Researcher: The target is a ubiquitin-like domain-containing protein from Blastocystis.

Target sequence: MHITAKYFDNVYEFDVEPSDWLLSLKKKISAVTHLATDEVQIMIGDKILHLEKKLSYYGIEEGTELYVFKKKTV

Starting antibody Fv, numbered sequentially along each chain: VH: EVKLQESGPSLVKPSQTLSLTCSVTGDSGKRFEISWIRQFPGNRLEYMGFVGFDDDPDYNPSLKSRISITRDTSKNQYYLDLNSVTTEDTAVYYCANLAKSYWGQGTTVTVSS VL: DIELTQSPATLSVTPGNSVSISCRASQSSNKDNYGIVVFWYQQKSHESPRLLIKYNSILESGIPSRFSGSGSGTDFTLSINSVETEDLAVYFCQQTYDDLRTFGGGTKLEIK

Predicted structure:
Amino acid sequence: MHITAKYFDNVYEFDVEPSDWLLSLKKKISAVTHLATDEVQIMIGDKILHLEKKLSYYGIEEGTELYVFKKKTV
Amino acid sequence: EVKLQESGPSLVKPSQTLSLTCSVTGDSGKRFEISWIRQFPGNRLEYMGFVGFDDDPDYNPSLKSRISITRDTSKNQYYLDLNSVTTEDTAVYYCANLAKSYWGQGTTVTVSS
Amino acid sequence: DIELTQSPATLSVTPGNSVSISCRASQSSNKDNYGIVVFWYQQKSHESPRLLIKYNSILESGIPSRFSGSGSGTDFTLSINSVETEDLAVYFCQQTYDDLRTFGGGTKLEIK
Repeated sequence: MHITAKYFDNVYEFDVEPSDWLLSLKKKISAVTHLATDEVQIMIGDKILHLEKKLSYYGIEEGTELYVFKKKTV
Repeated sequence: EVKLQESGPSLVKPSQTLSLTCSVTGDSGKRFEISWIRQFPGNRLEYMGFVGFDDDPDYNPSLKSRISITRDTSKNQYYLDLNSVTTEDTAVYYCANLAKSYWGQGTTVTVSS
Repeated sequence: DIELTQSPATLSVTPGNSVSISCRASQSSNKDNYGIVVFWYQQKSHESPRLLIKYNSILESGIPSRFSGSGSGTDFTLSINSVETEDLAVYFCQQTYDDLRTFGGGTKLEIK
């Protein structure tokens, strides 16, 4: 399934499966945004996505739009 | 267009169970979730919990001992049960899909003897 | 748990003037160091809440551009430029932590 993630003004596209882990998506976002993996914060609607869940847990489906933020750093 | 409508009793006696239904009309798809939010006199909003498409509800810890949120996908209905109510549970009760910003109209429930 | 404190509780304004509403989080990050992200809602009398601002600063579709959001860390602000009489409402901030949503106590905007 095809999804998008927005980080500032940039929109990134990904091909993912409902059975994928959030950690896997987080790593893909890390690679394209140049954020460290532990700096990546992903939201769907008002929910923060946690790495210990599968994409299907959050209802991620074809055409889902995600929002990416940098976690607070030390 | 998806529409949400709350229904249930407007008056419940203390110690009873408050039971509400959220009816969803329109094409919500298989991956729809419903949250319950209540608004007390004086405007304060409280998130109560939600149930997602995996039938795995999550509750506000302050209500966890007496709340149940369930669904029937064949009827596209979502249910709230709140046990052992007191007058402090008097509120307007909303169902909502917060991810897509759909809100019901709300239903007023008064808990009184 | 993260508490959101809104101020002021009530705000009176003459139409055409601008106002700001503050939302302060009790801590700067959620579990696992996720940053606080705030959503703003408007609720007119006898209506359900309406989303105004998402993700701290992004204006929801269909919302007038006189509304704006700003802030980060623990301090977030909803601003209304040139208030109109139709803006009479209660305004709420909201955040989410580990599927728990918390709302600010609300700010009632009144017209002088």

Modeller: Every structure here is predicted, and every binding outcome is inferred from those structures rather than measured.

Researcher: Tell me whether VL Asp32Ser/Tyr34Trp/Phe39Tyr affects binding.

Modeller: It seems to: predicted binding weakens sharply, so the starting design remains the parent. There, VL Asp32 makes a backbone hydrogen bond to target Lys71, VL Tyr34 lies against target Gln41, Ile48, His50 and Lys71, and VL Phe39 covers target Met43, Gly45 and Asp46. The mutant has no reliable pose, leaving the cause unclear.

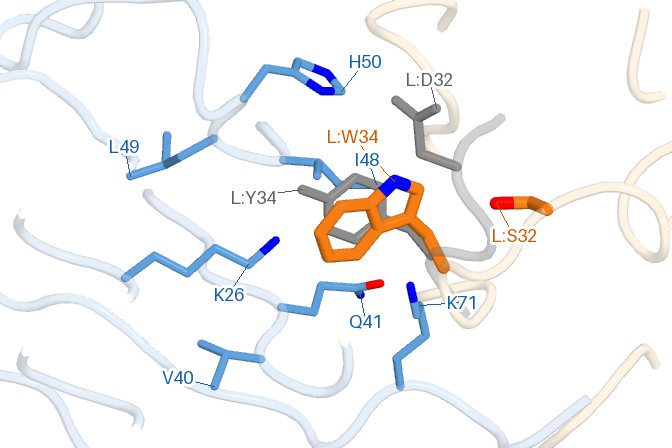
VL Tyr34Trp and Asp32Ser near target Gln41, Ile48, His50 and Lys71, with old side chains gray, new ones orange and target residues blue. Dashes in these pictures mark polar contacts in a single prediction; a bond that most other predictions lack is treated as absent in the text.

Researcher: What consequence does VH Asp56Glu/Ala99Val have?

Modeller: Predicted binding becomes stronger, and this mutant becomes the parent. In CDR-H3, VH Ala99 only grazes target Gly45, whereas valine packs against target Ile44 and Lys47, plausibly filling spare room. VL Arg101 also loses its close approach to the like-charged target Lys47. Neither residue at VH 56 makes steady contact, though its contribution can't be excluded.

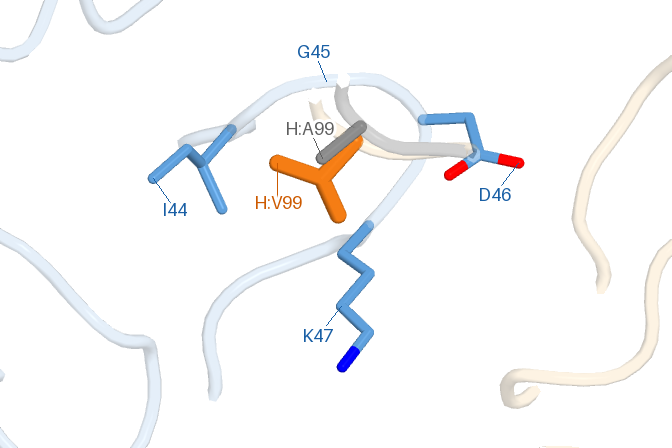
VH Ala99Val beside target Ile44, Gly45, Asp46 and Lys47.

Researcher: Does VH Arg31Tyr with VL Gly35Val/Asp98Tyr weaken binding?

Modeller: No, it strengthens predicted binding, and all three mutations carry forward. In CDR-H1, VH Arg31 packs only against target Gly59, while tyrosine also covers Pro18, Ser56 and Glu61. VL Val35 keeps glycine's backbone hydrogen bond to target Gln41 and adds packing against Phe69 and Lys71. VL Tyr98 reaches target His50, where aspartate has no steady contact. The extra packing may explain the shared gain.

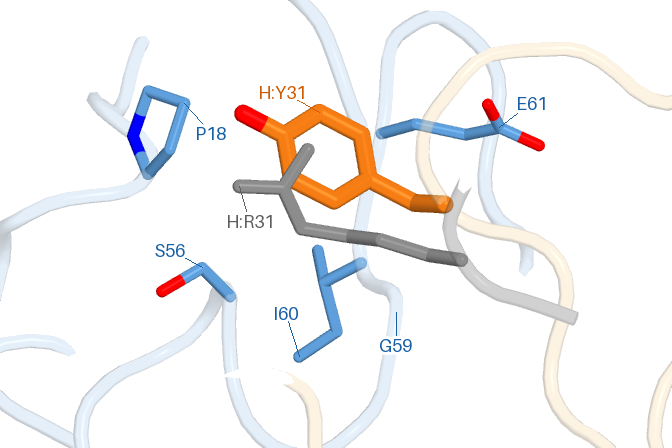
VH Arg31Tyr with target Pro18, Ser56, Gly59 and Glu61.

Researcher: Up, down or flat: binding after VH Tyr31Gly with VL Val35Ile/Phe39Trp?

Modeller: Flat in the prediction, so the parent stays. VH Gly31 gives up nearly all the tyrosine's packing, while VL Ile35 keeps valine's contacts and adds target Lys72. VL Trp39 covers the same target residues as phenylalanine. Either gains offset losses, or the ring at VH 31 matters little.

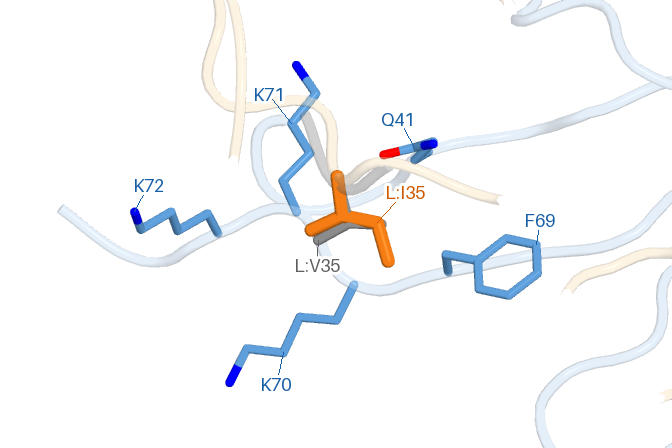
VL Val35Ile near target Gln41, Phe69, Lys71 and Lys72.

Researcher: Say whether VH Phe53Tyr/Val99Pro hurts or helps.

Modeller: Neither, by prediction, and the parent is kept. In CDR-H2, VH Phe53 packs against target Ser56, Tyr57 and Gly59, but tyrosine finds no steady contact here. VH Pro99 trades target Ile44 for Lys47. New hydrogen bonds, from VL Tyr34 to target His50 and VL Gln94 to target Asp46, may compensate.

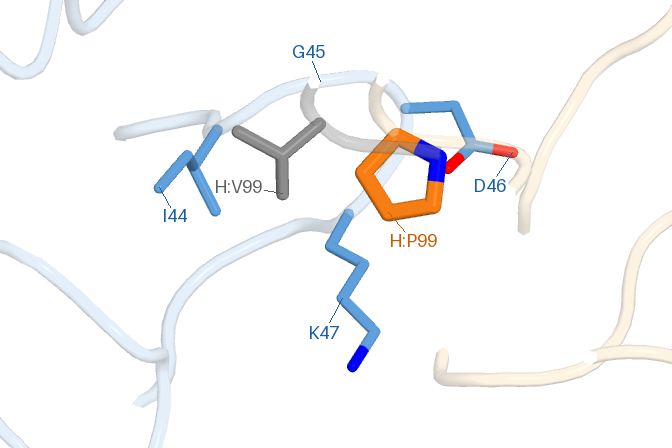
VH Val99Pro beside target Ile44 and Lys47.

Researcher: Is VH Lys30Tyr/Phe53Leu with VL Phe39Leu bad news for binding?

Modeller: No, the prediction is neutral, and the parent stands. VH Tyr30 loses lysine's faint contact with target Glu61, VH Leu53 merely brushes target Ser56, and VL Leu39 keeps target Asp46 but loses Met43 and Gly45. With VL Ser28 and Ser29 picking up target Lys72, both phenylalanine rings appear dispensable here.

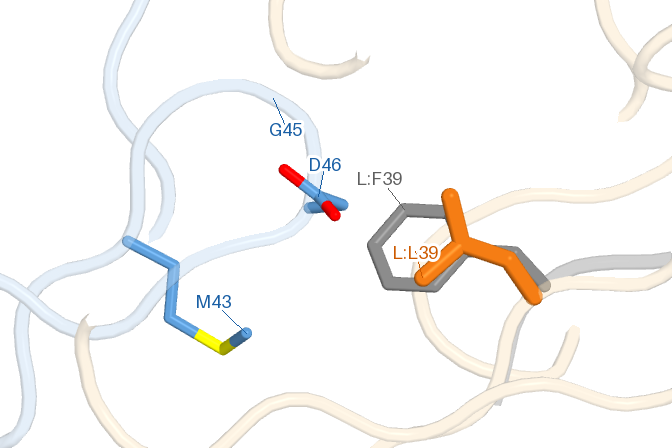
VL Phe39Leu with target Met43, Gly45 and Asp46.

Researcher: Tell me whether VH Phe53Tyr with VL Thr96Ser/Tyr98Asp affects binding.

Modeller: It seems to: predicted binding improves, giving a new parent. This time VH Tyr53 packs against target Ser56 and Tyr57 and hydrogen-bonds to the Ser56 backbone. In CDR-L3, VL Ser96 loses threonine's packing against target Met43 and Ile48 but keeps the bond to the Asp46 backbone. VL 98 reverts to aspartate, which hardly reaches target His50, while VL Tyr34 gains a hydrogen bond to that histidine. Better-placed polar contacts may outweigh the lost packing, but no mutation is isolated.

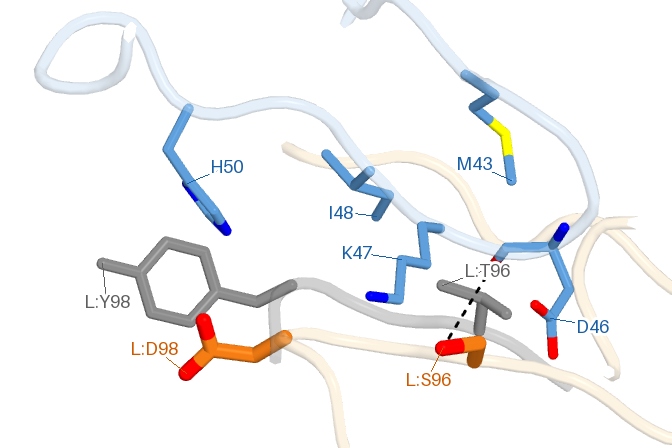
VL Thr96Ser and Tyr98Asp near target Met43, Asp46, Ile48 and His50.

Researcher: What consequence does VH Leu98Arg with VL Tyr34Glu/Tyr97Trp have?

Modeller: Predicted binding becomes weaker, so the parent is retained. VH Leu98 only skims target Asp46, whereas arginine reaches Ile44 and the Tyr58 backbone, and neighbouring VH Val99 loses target Ile44 and Lys47. VL Glu34 still hydrogen-bonds to target His50 but no longer packs against it. Either ring at VL 97 just grazes target Ile48. Disturbed CDR-H3 packing is one possible cause.

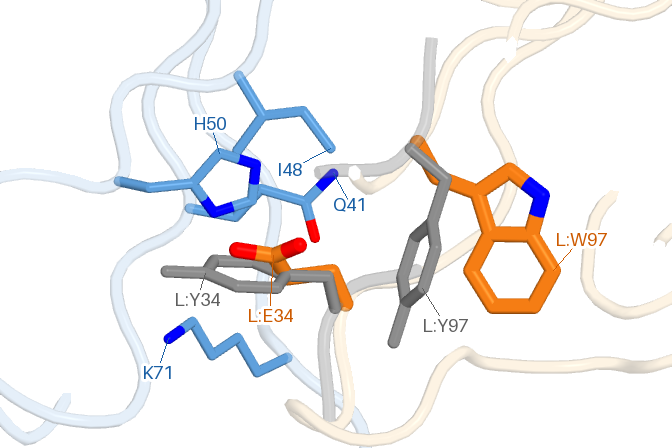
VL Tyr34Glu and Tyr97Trp with target Gln41, Ile48, His50 and Lys71.

Researcher: Does VH Tyr31Phe with VL Tyr34Asp/Val37Ile weaken binding?

Modeller: No, predicted binding looks unaffected, and the parent stays. VH Phe31 loses target Glu61. In CDR-L1, VL Asp34 loses target His50 but forms a salt bridge with Lys71, which may make up for the missing ring. VL Ile37 packs against target Met43 and Phe69 just as valine does.

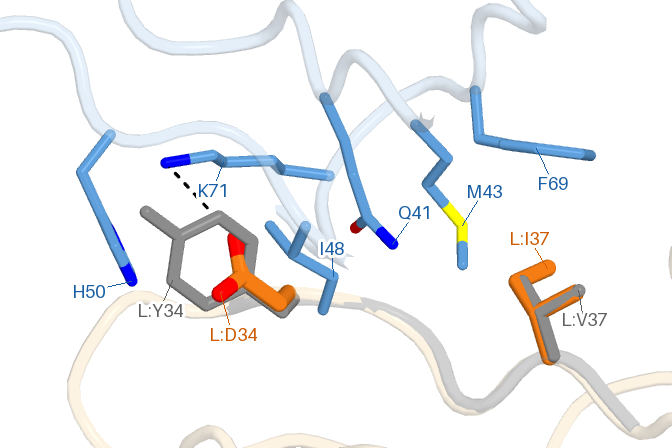
VL Tyr34Asp and Val37Ile near target Met43, His50, Phe69 and Lys71.

Researcher: Up, down or flat after VH Tyr31Ser with VL Val37Ile?

Modeller: Predicted flat, leaving the parent in place. VH Ser31 gives up target Ser56 and Glu61, but still packs against Gly59 and hydrogen-bonds to its backbone. VL Ile37 again matches valine's contacts. Together with the glycine and phenylalanine mutants, this suggests that VH 31 is permissive.

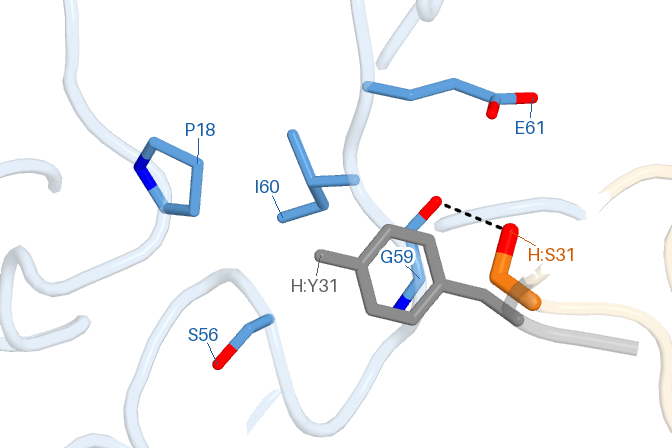
VH Tyr31Ser beside target Ser56, Gly59 and Glu61.

Researcher: Say whether VH Glu33Arg with VL Val35Met/Asn56Ile hurts or helps.

Modeller: It hurts predicted binding and isn't kept. VH Glu33 forms a salt bridge with target Lys47, which the like-charged arginine cannot, although VH Asp58 takes up that lysine instead. VL Met35 holds target Gln41 and Phe69 but loses Lys71 and Lys72. VL 56 makes no steady contact either way. The charge reversal and the lost packing could both contribute.

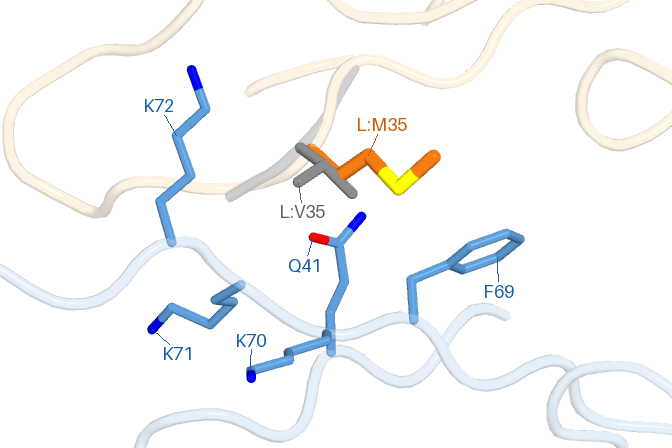
VL Val35Met with target Gln41, Phe69, Lys71 and Lys72.

Researcher: Is VH Phe50Tyr with VL Val37Trp bad news?

Modeller: Yes, predicted binding suffers badly, and the parent stands. VH Tyr50 turns a faint contact with target Lys47 into a hydrogen bond. VL Trp37 keeps target Met43 but swaps Phe69 for Asp46 and Ile48, while VL Tyr34 loses its bond to target His50 and VL Val35 loses target Lys71. Since isoleucine is tolerated at VL 37, tryptophan's bulk may be displacing CDR-L1, though the VH mutation could share responsibility.

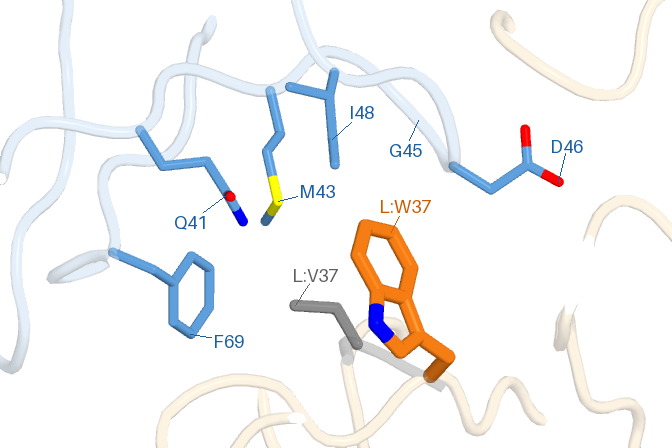
VL Val37Trp among target Met43, Asp46, Ile48 and Phe69.

Researcher: Tell me whether VH Glu33Asp/Leu98Phe with VL Tyr34Leu affects binding.

Modeller: It seems to: predicted binding weakens, so the parent stays. VH Asp33 preserves the salt bridge to target Lys47, and VH Phe98 packs against target Asp46, which leucine hardly reaches. VL Leu34 loses target Gln41 and His50, and VL Asn33 loses its backbone bond to target Lys72. Leucine offers neither tyrosine's hydroxyl nor aspartate's charge, which may loosen CDR-L1.

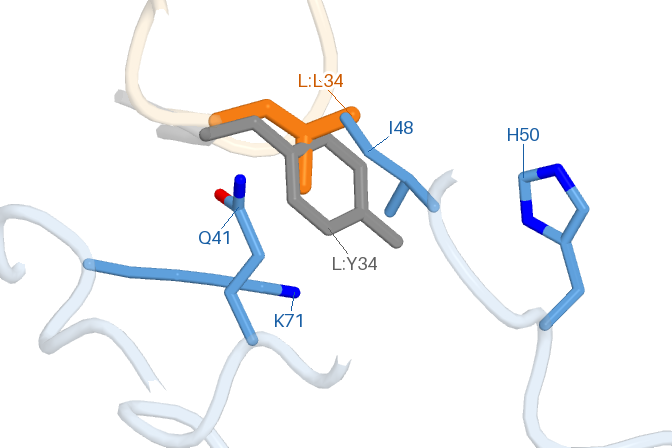
VL Tyr34Leu near target Gln41, Ile48, His50 and Lys71.

Researcher: What consequence does VH Tyr31Phe/Glu33Val with VL Tyr55Asp have?

Modeller: Predicted binding becomes much weaker, and the mutant is dropped. In CDR-L2, VL Tyr55 spans target Met43, Gly45, Tyr67 and Phe69 and hydrogen-bonds to the Gly45 backbone. Aspartate retains only the two aromatic neighbours and puts a charge against a largely nonpolar patch. VH Val33 exchanges the salt bridge with target Lys47 for packing against Tyr58. VH Phe31, tolerated earlier, trades target Glu61 for Pro18, so the other two mutations are likelier causes.

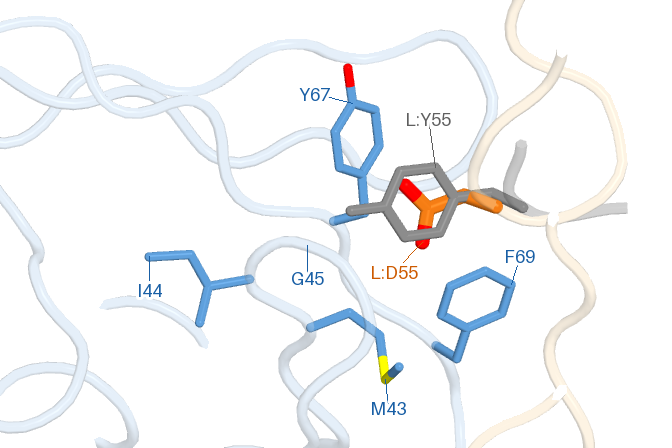
VL Tyr55Asp with target Met43, Gly45, Tyr67 and Phe69.

Researcher: Does VL Tyr34Asn/Ser96Asp/Asp99Arg weaken binding?

Modeller: Yes, greatly in the prediction, and the parent is unchanged. There, VL Tyr34 bonds to target His50, VL Asp99 grazes it, and VL Ser96 sits against target Asp46. Aspartate at VL 96 would bring like charges together, but the mutant's pose is too uncertain to confirm that explanation.

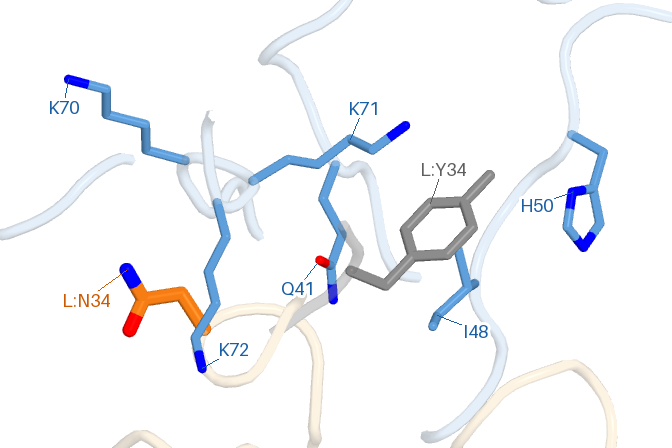
VL Tyr34Asn laid onto the parent's pose, near target Gln41, Ile48, His50 and Lys71.

Researcher: Up, down or flat after VH Glu33Leu/Asp54Gln?

Modeller: Down, by prediction, so the parent stays. VH Leu33 packs against target Tyr58 but forfeits the salt bridge to Lys47. VH Gln54 only shifts a glancing contact from target Tyr57 to Ser56. The lost charge pair is the likelier cause, despite a new one between VH Glu56 and target Lys53.

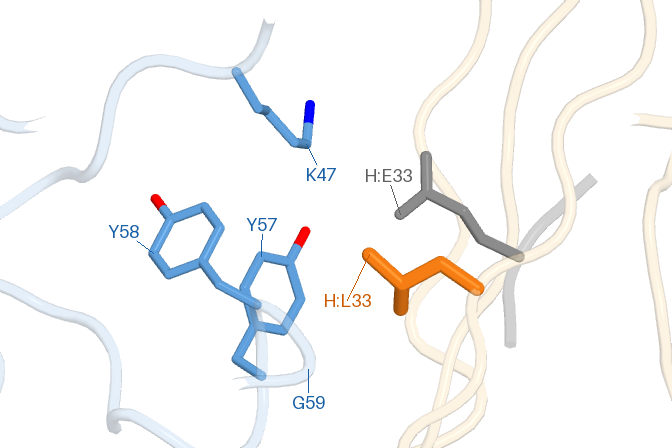
VH Glu33Leu beside target Lys47 and Tyr58.

Researcher: Say whether VH Tyr31Ser/Asp54Leu with VL Arg101Ser hurts or helps.

Modeller: It hurts predicted binding, and the parent is kept. VH Ser31, tolerated before, again bonds to the target Gly59 backbone, and VH Leu54 packs against target Tyr57, which aspartate only brushes. VL Ser101 loses arginine's salt bridge to target Asp46. That loss is a plausible cause, although this is also another mutant that removes VH Asp54.

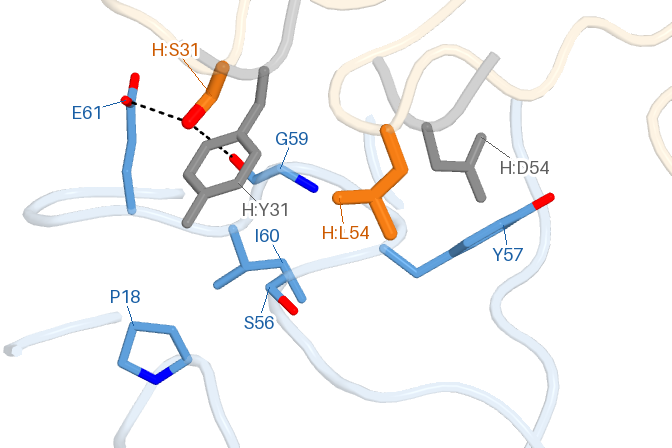
VH Tyr31Ser and Asp54Leu with target Ser56, Tyr57, Gly59 and Glu61.

Researcher: Which design is best overall?

Modeller: The current parent, which carries VH Arg31Tyr/Phe53Tyr/Asp56Glu/Ala99Val and VL Gly35Val/Thr96Ser. It is predicted to bind far better than the starting design, with a confidently modelled interface.

Its sequence: VH: EVKLQESGPSLVKPSQTLSLTCSVTGDSGKYFEISWIRQFPGNRLEYMGFVGYDDEPDYNPSLKSRISITRDTSKNQYYLDLNSVTTEDTAVYYCANLVKSYWGQGTTVTVSS VL: DIELTQSPATLSVTPGNSVSISCRASQSSNKDNYVIVVFWYQQKSHESPRLLIKYNSILESGIPSRFSGSGSGTDFTLSINSVETEDLAVYFCQQSYDDLRTFGGGTKLEIK

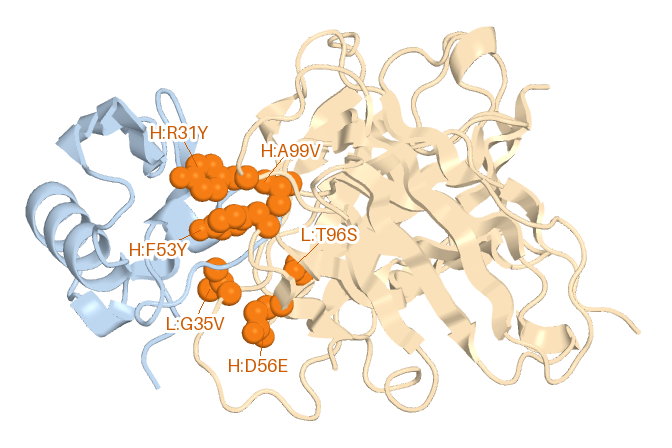
The whole final complex, target pale blue and binder pale orange, with side chains that differ from the start as orange spheres.

Researcher: What does this target want from a binder?

Modeller: With the caution that mutations always come in groups, the predictions favor complementary charges at the target's Asp46 and Lys47 loop. VL Arg101 pairs with the aspartate, supported by hydrogen bonds from VL Gln94 and Ser96, and VH Glu33 pairs with the lysine. VH Val99 adds compact packing against target Ile44 and Lys47.

On the target strands carrying Met43, Tyr67 and Phe69, they favor tyrosine at VL 55 and valine or isoleucine at VL 35 and 37. VL 34 suits tyrosine, bonding to target His50, though aspartate paired with target Lys71 is tolerated. VH Tyr53 can bond to the target Ser56 backbone, while VH 31 and VL 39 accept varied sizes.

The predictions argue against removing the charges at VH 33 and VL 101, placing acids at VL 55 or 96, or putting tryptophan at VL 37. Added contacts seem worthwhile only when the existing charge pairs and CDR-L1 packing survive.